A binder for this site on the large ribosomal subunit protein bL9, from the PVC group, faces mixed chemistry. Lysine and arginine side chains carry positive charge on long, partly greasy stalks, while a methionine, a phenylalanine and a glutamate lie nearby. The problem is to accommodate the charges while covering the nonpolar surface between them.

The target sequence: MGKTIEVILLEDVAELGRSGDACRVRSGFARNFLFPKKLAVTMTAGTKRLIEKKRAEAAERLAREKVEAEVLLAKLEKLALACPVKVNADGRLFGSVSAADVLARLAAAGFELQKKQLAMYEPFKALGEHEVALHLHPEVRGRLKVTVVPDKTAAETAAQTE

The starting antibody Fv: VH: QVQLQESGPGLVKPSETLSLTCTVSGGGSIDTLSYWTWIRQSPGKGLEWIGHIDYNGKPNYNPSLKSRLTISIDTSKTQFSLKLSSVTAADTAIYYCVRDSAIIADQIWGQGTMVTVSS VL: DIQMTQSPSSLSASVGDRVTITCQASQDIDDELNWYQQKPGKAPKLLIYDATLLQTGVPSRFSGSGSGTDFTFTISSLQPEDIATYFCQHDYGDTLAFGGGTKVEIK

In silico complex, binder last:
Amino acid sequence: MGKTIEVILLEDVAELGRSGDACRVRSGFARNFLFPKKLAVTMTAGTKRLIEKKRAEAAERLAREKVEAEVLLAKLEKLALACPVKVNADGRLFGSVSAADVLARLAAAGFELQKKQLAMYEPFKALGEHEVALHLHPEVRGRLKVTVVPDKTAAETAAQTE
Amino acid sequence: QVQLQESGPGLVKPSETLSLTCTVSGGGSIDTLSYWTWIRQSPGKGLEWIGHIDYNGKPNYNPSLKSRLTISIDTSKTQFSLKLSSVTAADTAIYYCVRDSAIIADQIWGQGTMVTVSS
Amino acid sequence: DIQMTQSPSSLSASVGDRVTITCQASQDIDDELNWYQQKPGKAPKLLIYDATLLQTGVPSRFSGSGSGTDFTFTISSLQPEDIATYFCQHDYGDTLAFGGGTKVEIK
Repeated sequence: MGKTIEVILLEDVAELGRSGDACRVRSGFARNFLFPKKLAVTMTAGTKRLIEKKRAEAAERLAREKVEAEVLLAKLEKLALACPVKVNADGRLFGSVSAADVLARLAAAGFELQKKQLAMYEPFKALGEHEVALHLHPEVRGRLKVTVVPDKTAAETAAQTE
Repeated sequence: QVQLQESGPGLVKPSETLSLTCTVSGGGSIDTLSYWTWIRQSPGKGLEWIGHIDYNGKPNYNPSLKSRLTISIDTSKTQFSLKLSSVTAADTAIYYCVRDSAIIADQIWGQGTMVTVSS
Repeated sequence: DIQMTQSPSSLSASVGDRVTITCQASQDIDDELNWYQQKPGKAPKLLIYDATLLQTGVPSRFSGSGSGTDFTFTISSLQPEDIATYFCQHDYGDTLAFGGGTKVEIK
């Protein structure tokens, strides 16, 4: 059985709470499960101040990152990104444009994004204009215009663009 | 919601074995981090902890009952049980099953079942 | 075995009165003492754990104090719905035991 202690969660723990929450748990559970897995720390005056300071620092960082993300989004929304793909003799697509292809074209244009920032769940399989949702920050979302165009050196490029 | 329900014969003859089952329903799992507990209540002895079995299958019994007592768990049927041998009139009581969390201070009680030991 | 001695065995009080119940353990149990309320025909309900901590949803008129061997349960202002029997219980070590109970009635 045993007595309870107050802890602060460092990560989300199912059925207890979210990162940063204070909870009261059995001391055996904390000692045998939470502390060894670094999922919580004991509530002390020093620990409480440390967590509050870390939350404030994280909030300030997130606000600065929001401003930076807004500037980046403005640049990306003006970008006209062309992704060539091979076409067969009939003019039909002989390939597709994947998230990796879009990221490579963005890098060539001077923009380094992570795959998670690009909400593209399936490759583009048609010529023409497409939009990809951008998630640059929890409060900054937008759209990237991607145009799928025929590749002039179709046979060699089509074999390699997957 | 998790619910507990006691079941078993309401009348048991002296010297026989009292056998009760507690069924856990409403989304609860018998292998949850909990102490699966039996408690009884009689006019003569009030509330009496009988024993429990933990999530690892380790039982702990009231020393006064230990020699006659078996508590077991059946994870496949989401049930735990009580067997108390060689009963006498002193074993007449309302029997409760209880889920006592090993994580937080939280309990779920069954409604209780009356067991009478009589000829 | 740790014995729990609870007193009084019964009491009568008026609505609004302060009610105090005591519980004594036969050995030091630190703060590993719980208080339960049982209304007629119902299973017991945990009110207070670790001697002083209120369970979720329990009104603030209920409180507990003490450590070691001597513990006190208080209803600061008795209400009609508080008619019940109250029990202390230790969970120290590998065993559990209840006090004899205190029946609380309204005059």

All structures and binding effects here come from computation, not measurement, and may be mistaken. H: and L: mark the binder's heavy and light chains, each numbered sequentially, and unprefixed residues belong to the target.

At the start, CDR-H3 lies along Val25, Arg26 and Phe29. The light chain meets Lys3, Thr4 and Arg24, and both chains touch Met1. Each design is made from the best so far, the parent, which changes only when a design beats it.

Swap in H:I103M + H:A105M and the antibody ends up a stronger predicted binder. In CDR-H3, H:Met103 keeps the isoleucine's backbone hydrogen bond with Arg26 and its contact with Phe29. H:Met105 rests against Thr4 and Arg26, which alanine hardly reaches. Filling that gap may help, though neither swap is tested alone. Both carry forward.

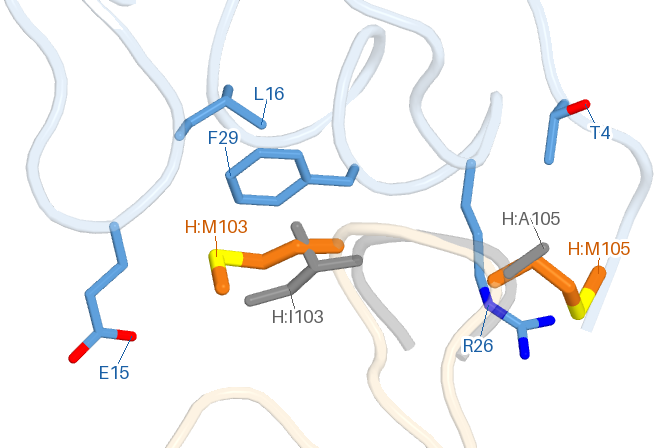
H:I103M + H:A105M, with old side chains in gray, new ones in orange, and target residues including Thr4, Arg26 and Phe29 in blue. The close-ups each come from a single predicted structure, whose polar contacts are dashed; a bond that most other predictions lack is treated as absent in the text.

Predicted affinity for H:A102L + L:Y49V is severely compromised. In the parent, H:Ala102 of CDR-H3 grazes Arg26 and Phe29, while the framework residue L:Tyr49 covers Thr4 and Arg24. No reliable bound structure emerges, so crowding by leucine and loss of the aromatic cover are only possible explanations.

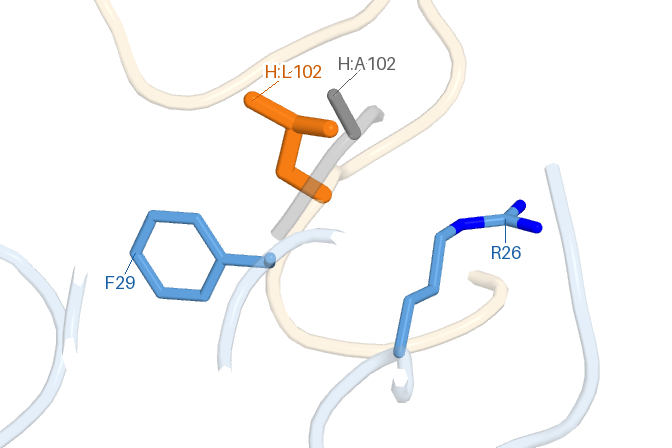
H:A102L beside target Arg26 and Phe29.

H:D100G + H:S101G, when placed in the parent, shifts modelled binding sharply for the worse. Both original CDR-H3 residues hold Arg26, H:Asp100 by a salt bridge and H:Ser101 through its backbone. The new complex cannot be modelled with confidence, but adjacent glycines could leave the loop too floppy to present that backbone.

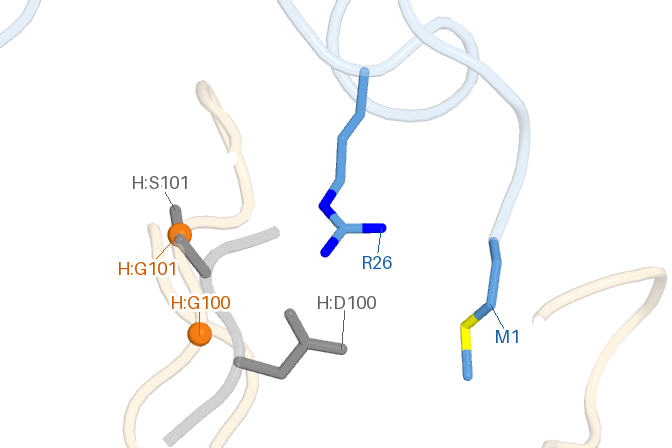
H:D100G + H:S101G with target Met1 and Arg26.

With H:Y35L + L:L53F swapped in, predicted binding ends up weaker. In CDR-H1, H:Tyr35 lies against Met1, whereas leucine only brushes it, and H:His52 loses touch with Met1 too. L:Phe53 in CDR-L2 meets Arg24 as the leucine does, so the missing tyrosine ring looks the likelier cause.

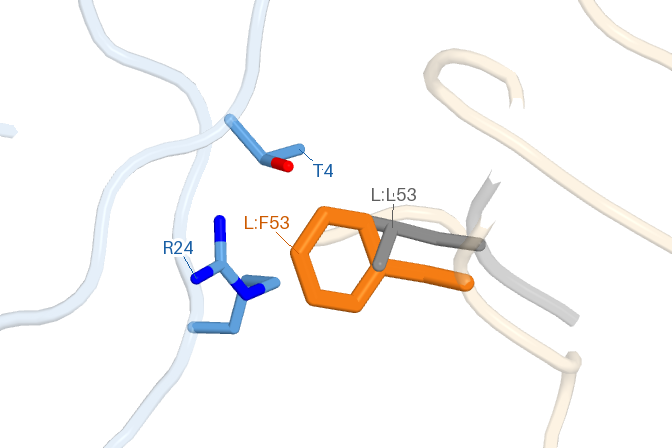
L:L53F near target Thr4 and Arg24.

For H:D100N + L:D30S, computed affinity is essentially unaltered. H:Asn100 gives up the salt bridge to Arg26 and leans on Met1, while L:Ser30 in CDR-L1 lets go of Lys3. Nearby acids may compensate: L:Asp91 now pairs with Arg26, and L:Asp31 already pairs with Lys3. The parent stays.

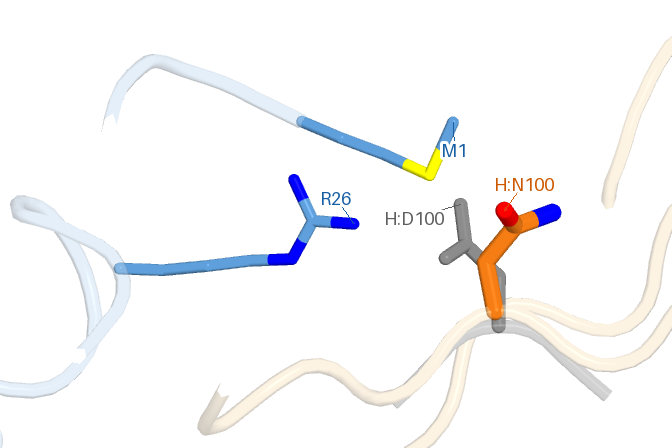
H:D100N alongside target Met1 and Arg26.

Placing H:S101D + L:Y49L + L:L96M in the parent shifts predicted binding very unfavorably. The original residues span the site, with H:Ser101 at Arg26, L:Tyr49 at Thr4 and Arg24, and L:Leu96 of CDR-L3 at Met1. Without a trustworthy structure the cause is unresolved, although a large loss again accompanies replacement of L:Tyr49.

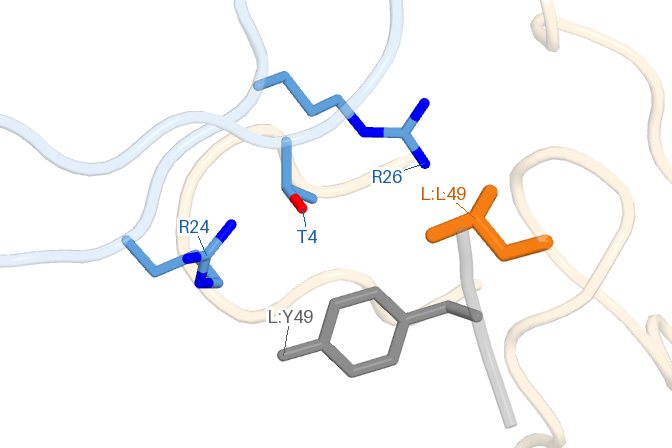
L:Y49L with target Thr4, Arg24 and Arg26.

Swap in H:Y35L + L:D31E and the result is a weaker predicted binder. L:Glu31 in CDR-L1 preserves the salt bridge to Lys3. H:Leu35 does reach Met1 this time, but H:His52 and L:Leu96 lose it, and H:Asp31 sits near the like-charged Glu15. Leucine may shape the space around Met1 less well than tyrosine.

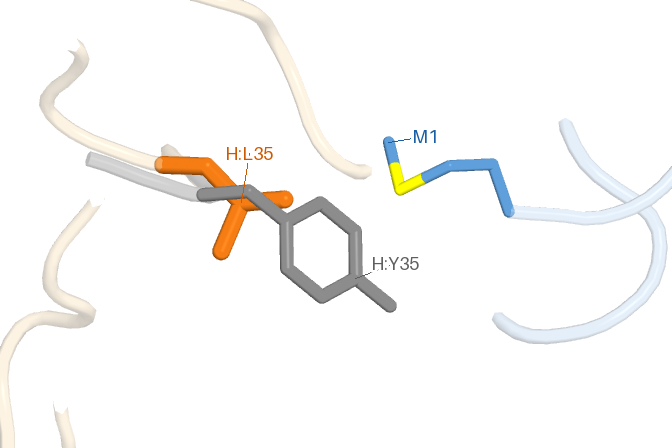
H:Y35L next to target Met1.

Expected affinity for H:T32S + H:Y55D is about the same as the parent's. Neither H:Thr32 in CDR-H1 nor H:Tyr55 in CDR-H2 has a lasting target contact. Afterwards, the serine merely skims Glu15 and the aspartate remains unengaged, which probably explains the indifference. Neither swap is kept.

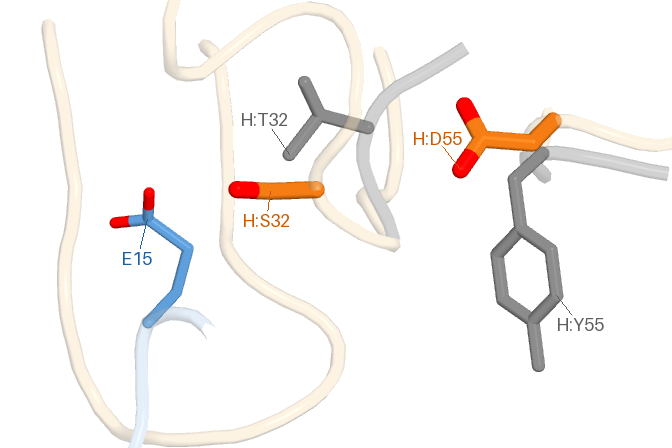
H:T32S + H:Y55D with target Glu15.

H:M105D + L:L96A, put into the parent, moves modelled binding steeply downward. H:Asp105 abandons the methionine's contacts with Thr4 and Arg26, and L:Ala96 scarcely reaches Met1. The H:Ile104 backbone releases Arg26, while L:Tyr49 and L:Leu53 come off Arg24. New polar contacts, including a salt bridge from L:Asp91 to Arg26, apparently cannot make up for these losses.

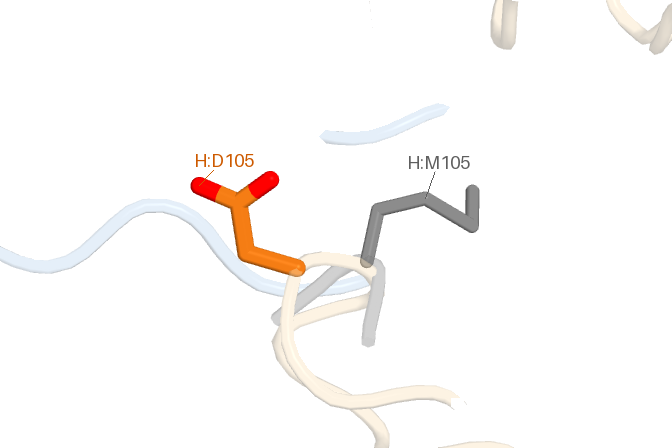
H:M105D, with the old binder overlaid on the new pose and no target residue near enough to draw.

Bring in H:M103W + L:D31E and the antibody is predicted to bind more weakly. Tryptophan spreads over Leu16, Val25 and Phe29 but lacks the methionine's backbone bond with Arg26. H:Ile104 loses Val25 and Arg26, and L:Tyr49 loses Arg24, although H:Tyr55 gains Gly28 and Phe29. Since L:Glu31 still pairs with Lys3, the likelier trouble is a bulky ring displacing CDR-H3.

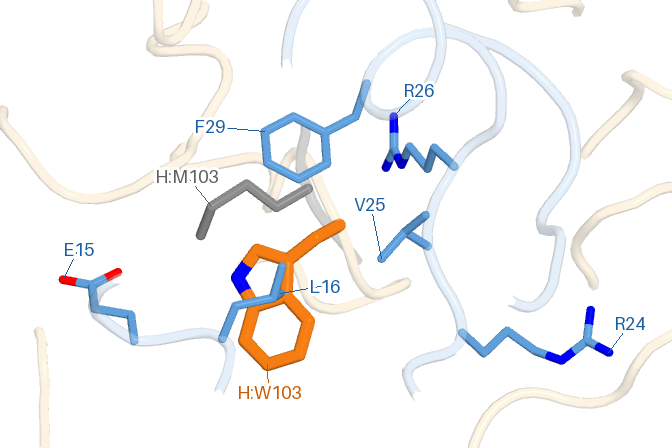
H:M103W among target residues including Leu16, Val25, Arg26 and Phe29.

Computed affinity for H:Y35N + H:I104F is badly compromised. In the parent, H:Tyr35 covers Met1, and H:Ile104 touches Val25 while its backbone bonds to Arg26. Asparagine may offer Met1 too little surface, and phenylalanine may crowd the loop, but there is no dependable bound structure to check either idea.

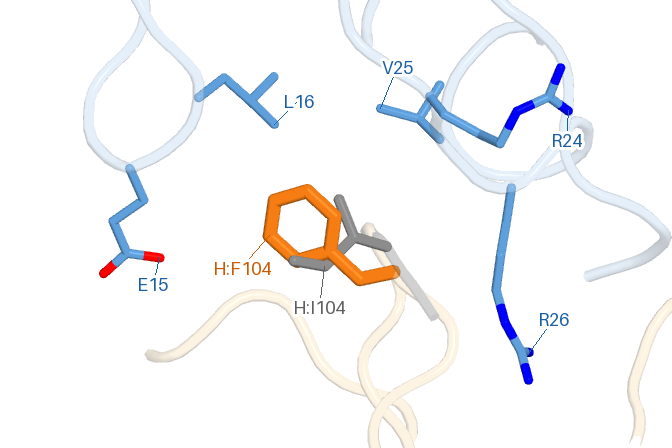
H:I104F with target residues including Arg24, Val25 and Arg26.

H:S101Y + H:M105Y + L:D91H, when placed in the parent, shifts predicted binding unfavorably. Both tyrosines retain their predecessors' contacts, and H:Tyr101 adds a hydrogen bond to Glu15. In CDR-L3, L:His91 touches Lys3 in place of Met1. Despite gains elsewhere, the H:Ile104 backbone loses Arg26 and L:Tyr49 loses Arg24, again suggesting that added bulk disturbs the fit.

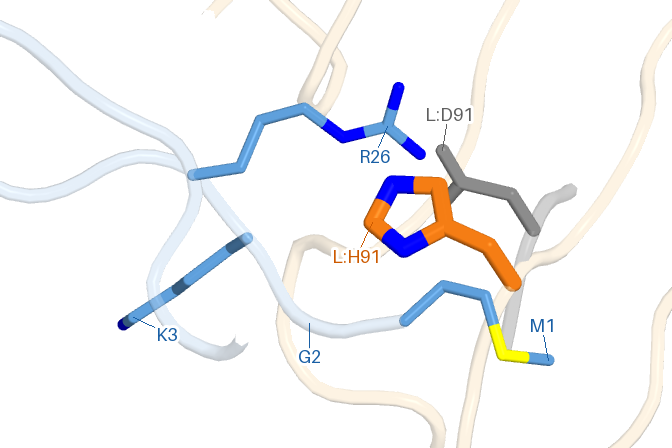
L:D91H with target Met1, Gly2, Lys3 and Arg26.

Swap in L:D31E + L:G93S and the design is expected to bind much like the parent, which stays. The Lys3 salt bridge survives, and serine in CDR-L3 grazes Met1 just as glycine does. H:His52 leaves Met1 at no evident cost. This suggests that the earlier losses involving L:D31E owe more to H:Y35L and H:M103W.

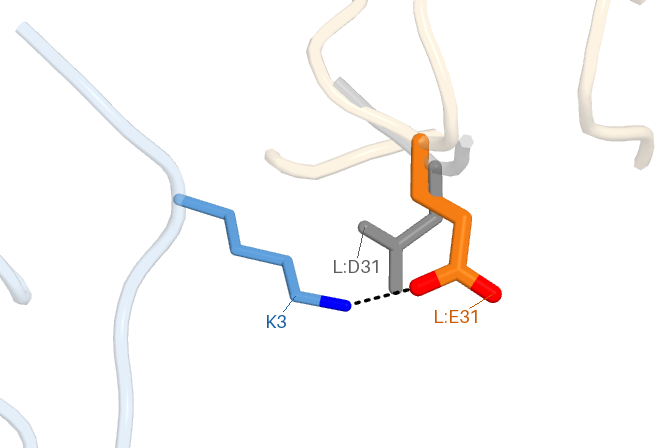
L:D31E beside target Lys3.

For L:Y49E + L:D50Q, predicted affinity falls a long way. L:Gln50 in CDR-L2 keeps the aspartate's contact with Lys3 and hydrogen bonds to Thr4, though not its charge. L:Glu49 bonds to Thr4 but no longer covers it or Arg24, and L:Glu32 slips off Gly2. Losing the ring is a plausible cause, with the charge changes also in question.

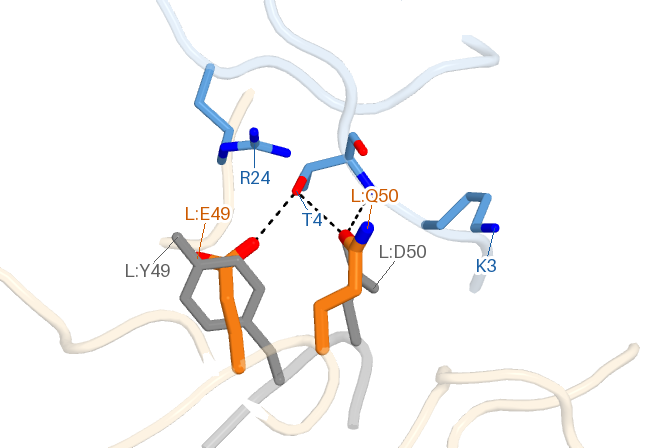
L:Y49E + L:D50Q with target Lys3, Thr4 and Arg24.

Adding H:D31L + H:L33P to the parent shifts modelled binding favorably. The contacts do not explain why: neither H:Asp31 nor its replacement steadily touches the target, and H:Pro33 has less contact with Phe29 than leucine does. Proline might stiffen CDR-H1, or removing an acid might ease repulsion from Glu15. This design becomes the parent.

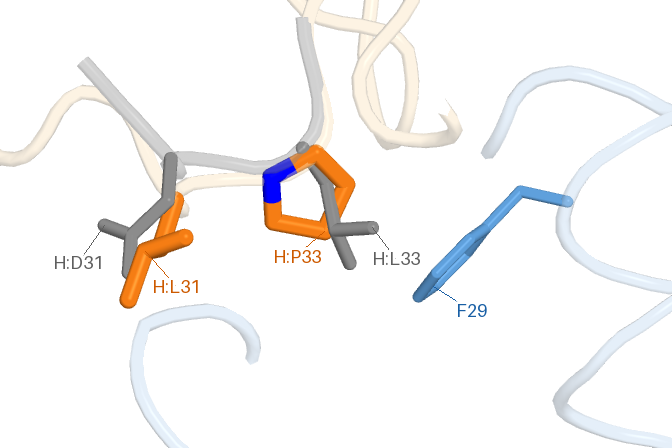
H:D31L + H:L33P with target Phe29.

Swap in H:T32S + L:T52S and predicted binding ends up about level with the new parent's. H:Ser32 skims Glu15 as the threonine does, and L:Ser52 in CDR-L2 remains clear of the target. Neither lost methyl group seems to matter, and the swaps are dropped.

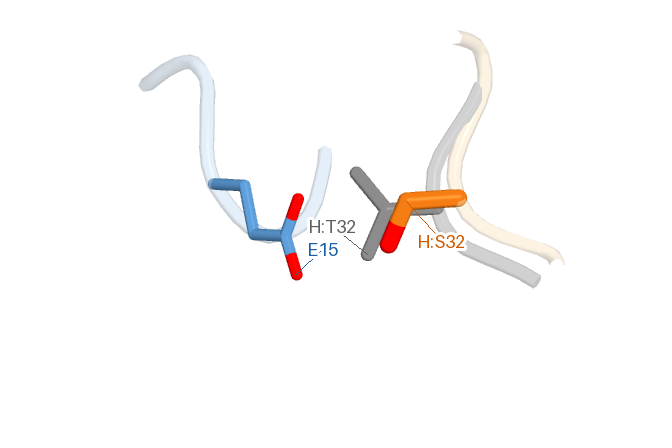
H:T32S near target Glu15.

Predicted affinity for H:S34A + H:Y55H + H:I104T is improved. H:Thr104 gives up the isoleucine's contact with Val25 but keeps the backbone bond to Arg26. The swapped CDR-H1 and CDR-H2 positions have no lasting target contact before or after, while L:Asp91 gains a backbone-to-backbone bond with Met1. The binder may settle into a better fit, but no single swap can take the credit. All three are kept.

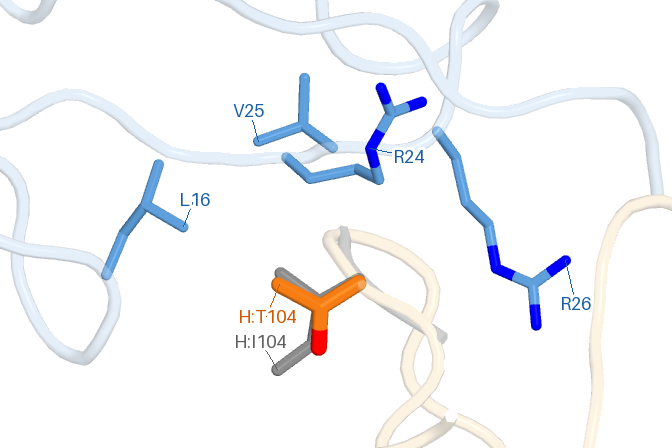
H:I104T with target Leu16, Arg24, Val25 and Arg26.

That design is the best overall. It carries H:D31L + H:L33P + H:S34A + H:Y55H + H:I103M + H:I104T + H:A105M with an unchanged light chain, and is predicted to bind far better than the start. Confidence in its modelled interface is moderate.

The final sequence: VH: QVQLQESGPGLVKPSETLSLTCTVSGGGSILTPAYWTWIRQSPGKGLEWIGHIDHNGKPNYNPSLKSRLTISIDTSKTQFSLKLSSVTAADTAIYYCVRDSAMTMDQIWGQGTMVTVSS VL: DIQMTQSPSSLSASVGDRVTITCQASQDIDDELNWYQQKPGKAPKLLIYDATLLQTGVPSRFSGSGSGTDFTFTISSLQPEDIATYFCQHDYGDTLAFGGGTKVEIK

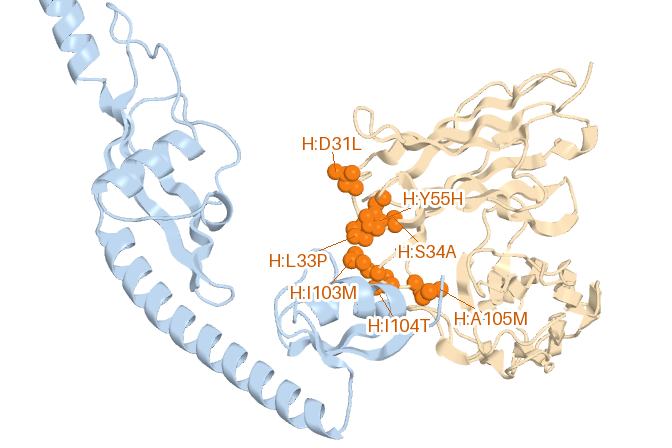
The whole final complex, with the target in pale blue, the binder in pale orange and side chains that differ from the start as orange spheres.

For this target, the predictions favor a CDR-H3 that holds Arg26 through the backbone of H:Ser101, H:Met103 and H:Thr104. Flexible nonpolar side chains suit its flanks, with H:Met103 against Glu15 and Phe29 and H:Met105 against Thr4 and Arg26, while a modest threonine suffices between them. They also favor the aromatic L:Tyr49 over Thr4 and Arg24, a hydrogen-bonding partner for Thr4 such as L:Asp50, and the ring of H:Tyr35 with the aliphatic L:Leu96 around Met1. Acids near Lys3 and Arg26 fit well, though individual salt bridges look dispensable when a neighbor can stand in.

Because the swaps come in groups, the cautions are inferences. The predictions argue against paired glycines or large aromatics in CDR-H3, an acid in place of H:Met105, and smaller replacements for H:Tyr35 or L:Tyr49. Above all, they disfavor extra contacts that come at the expense of the backbone hold on Arg26 and the cover over Arg24.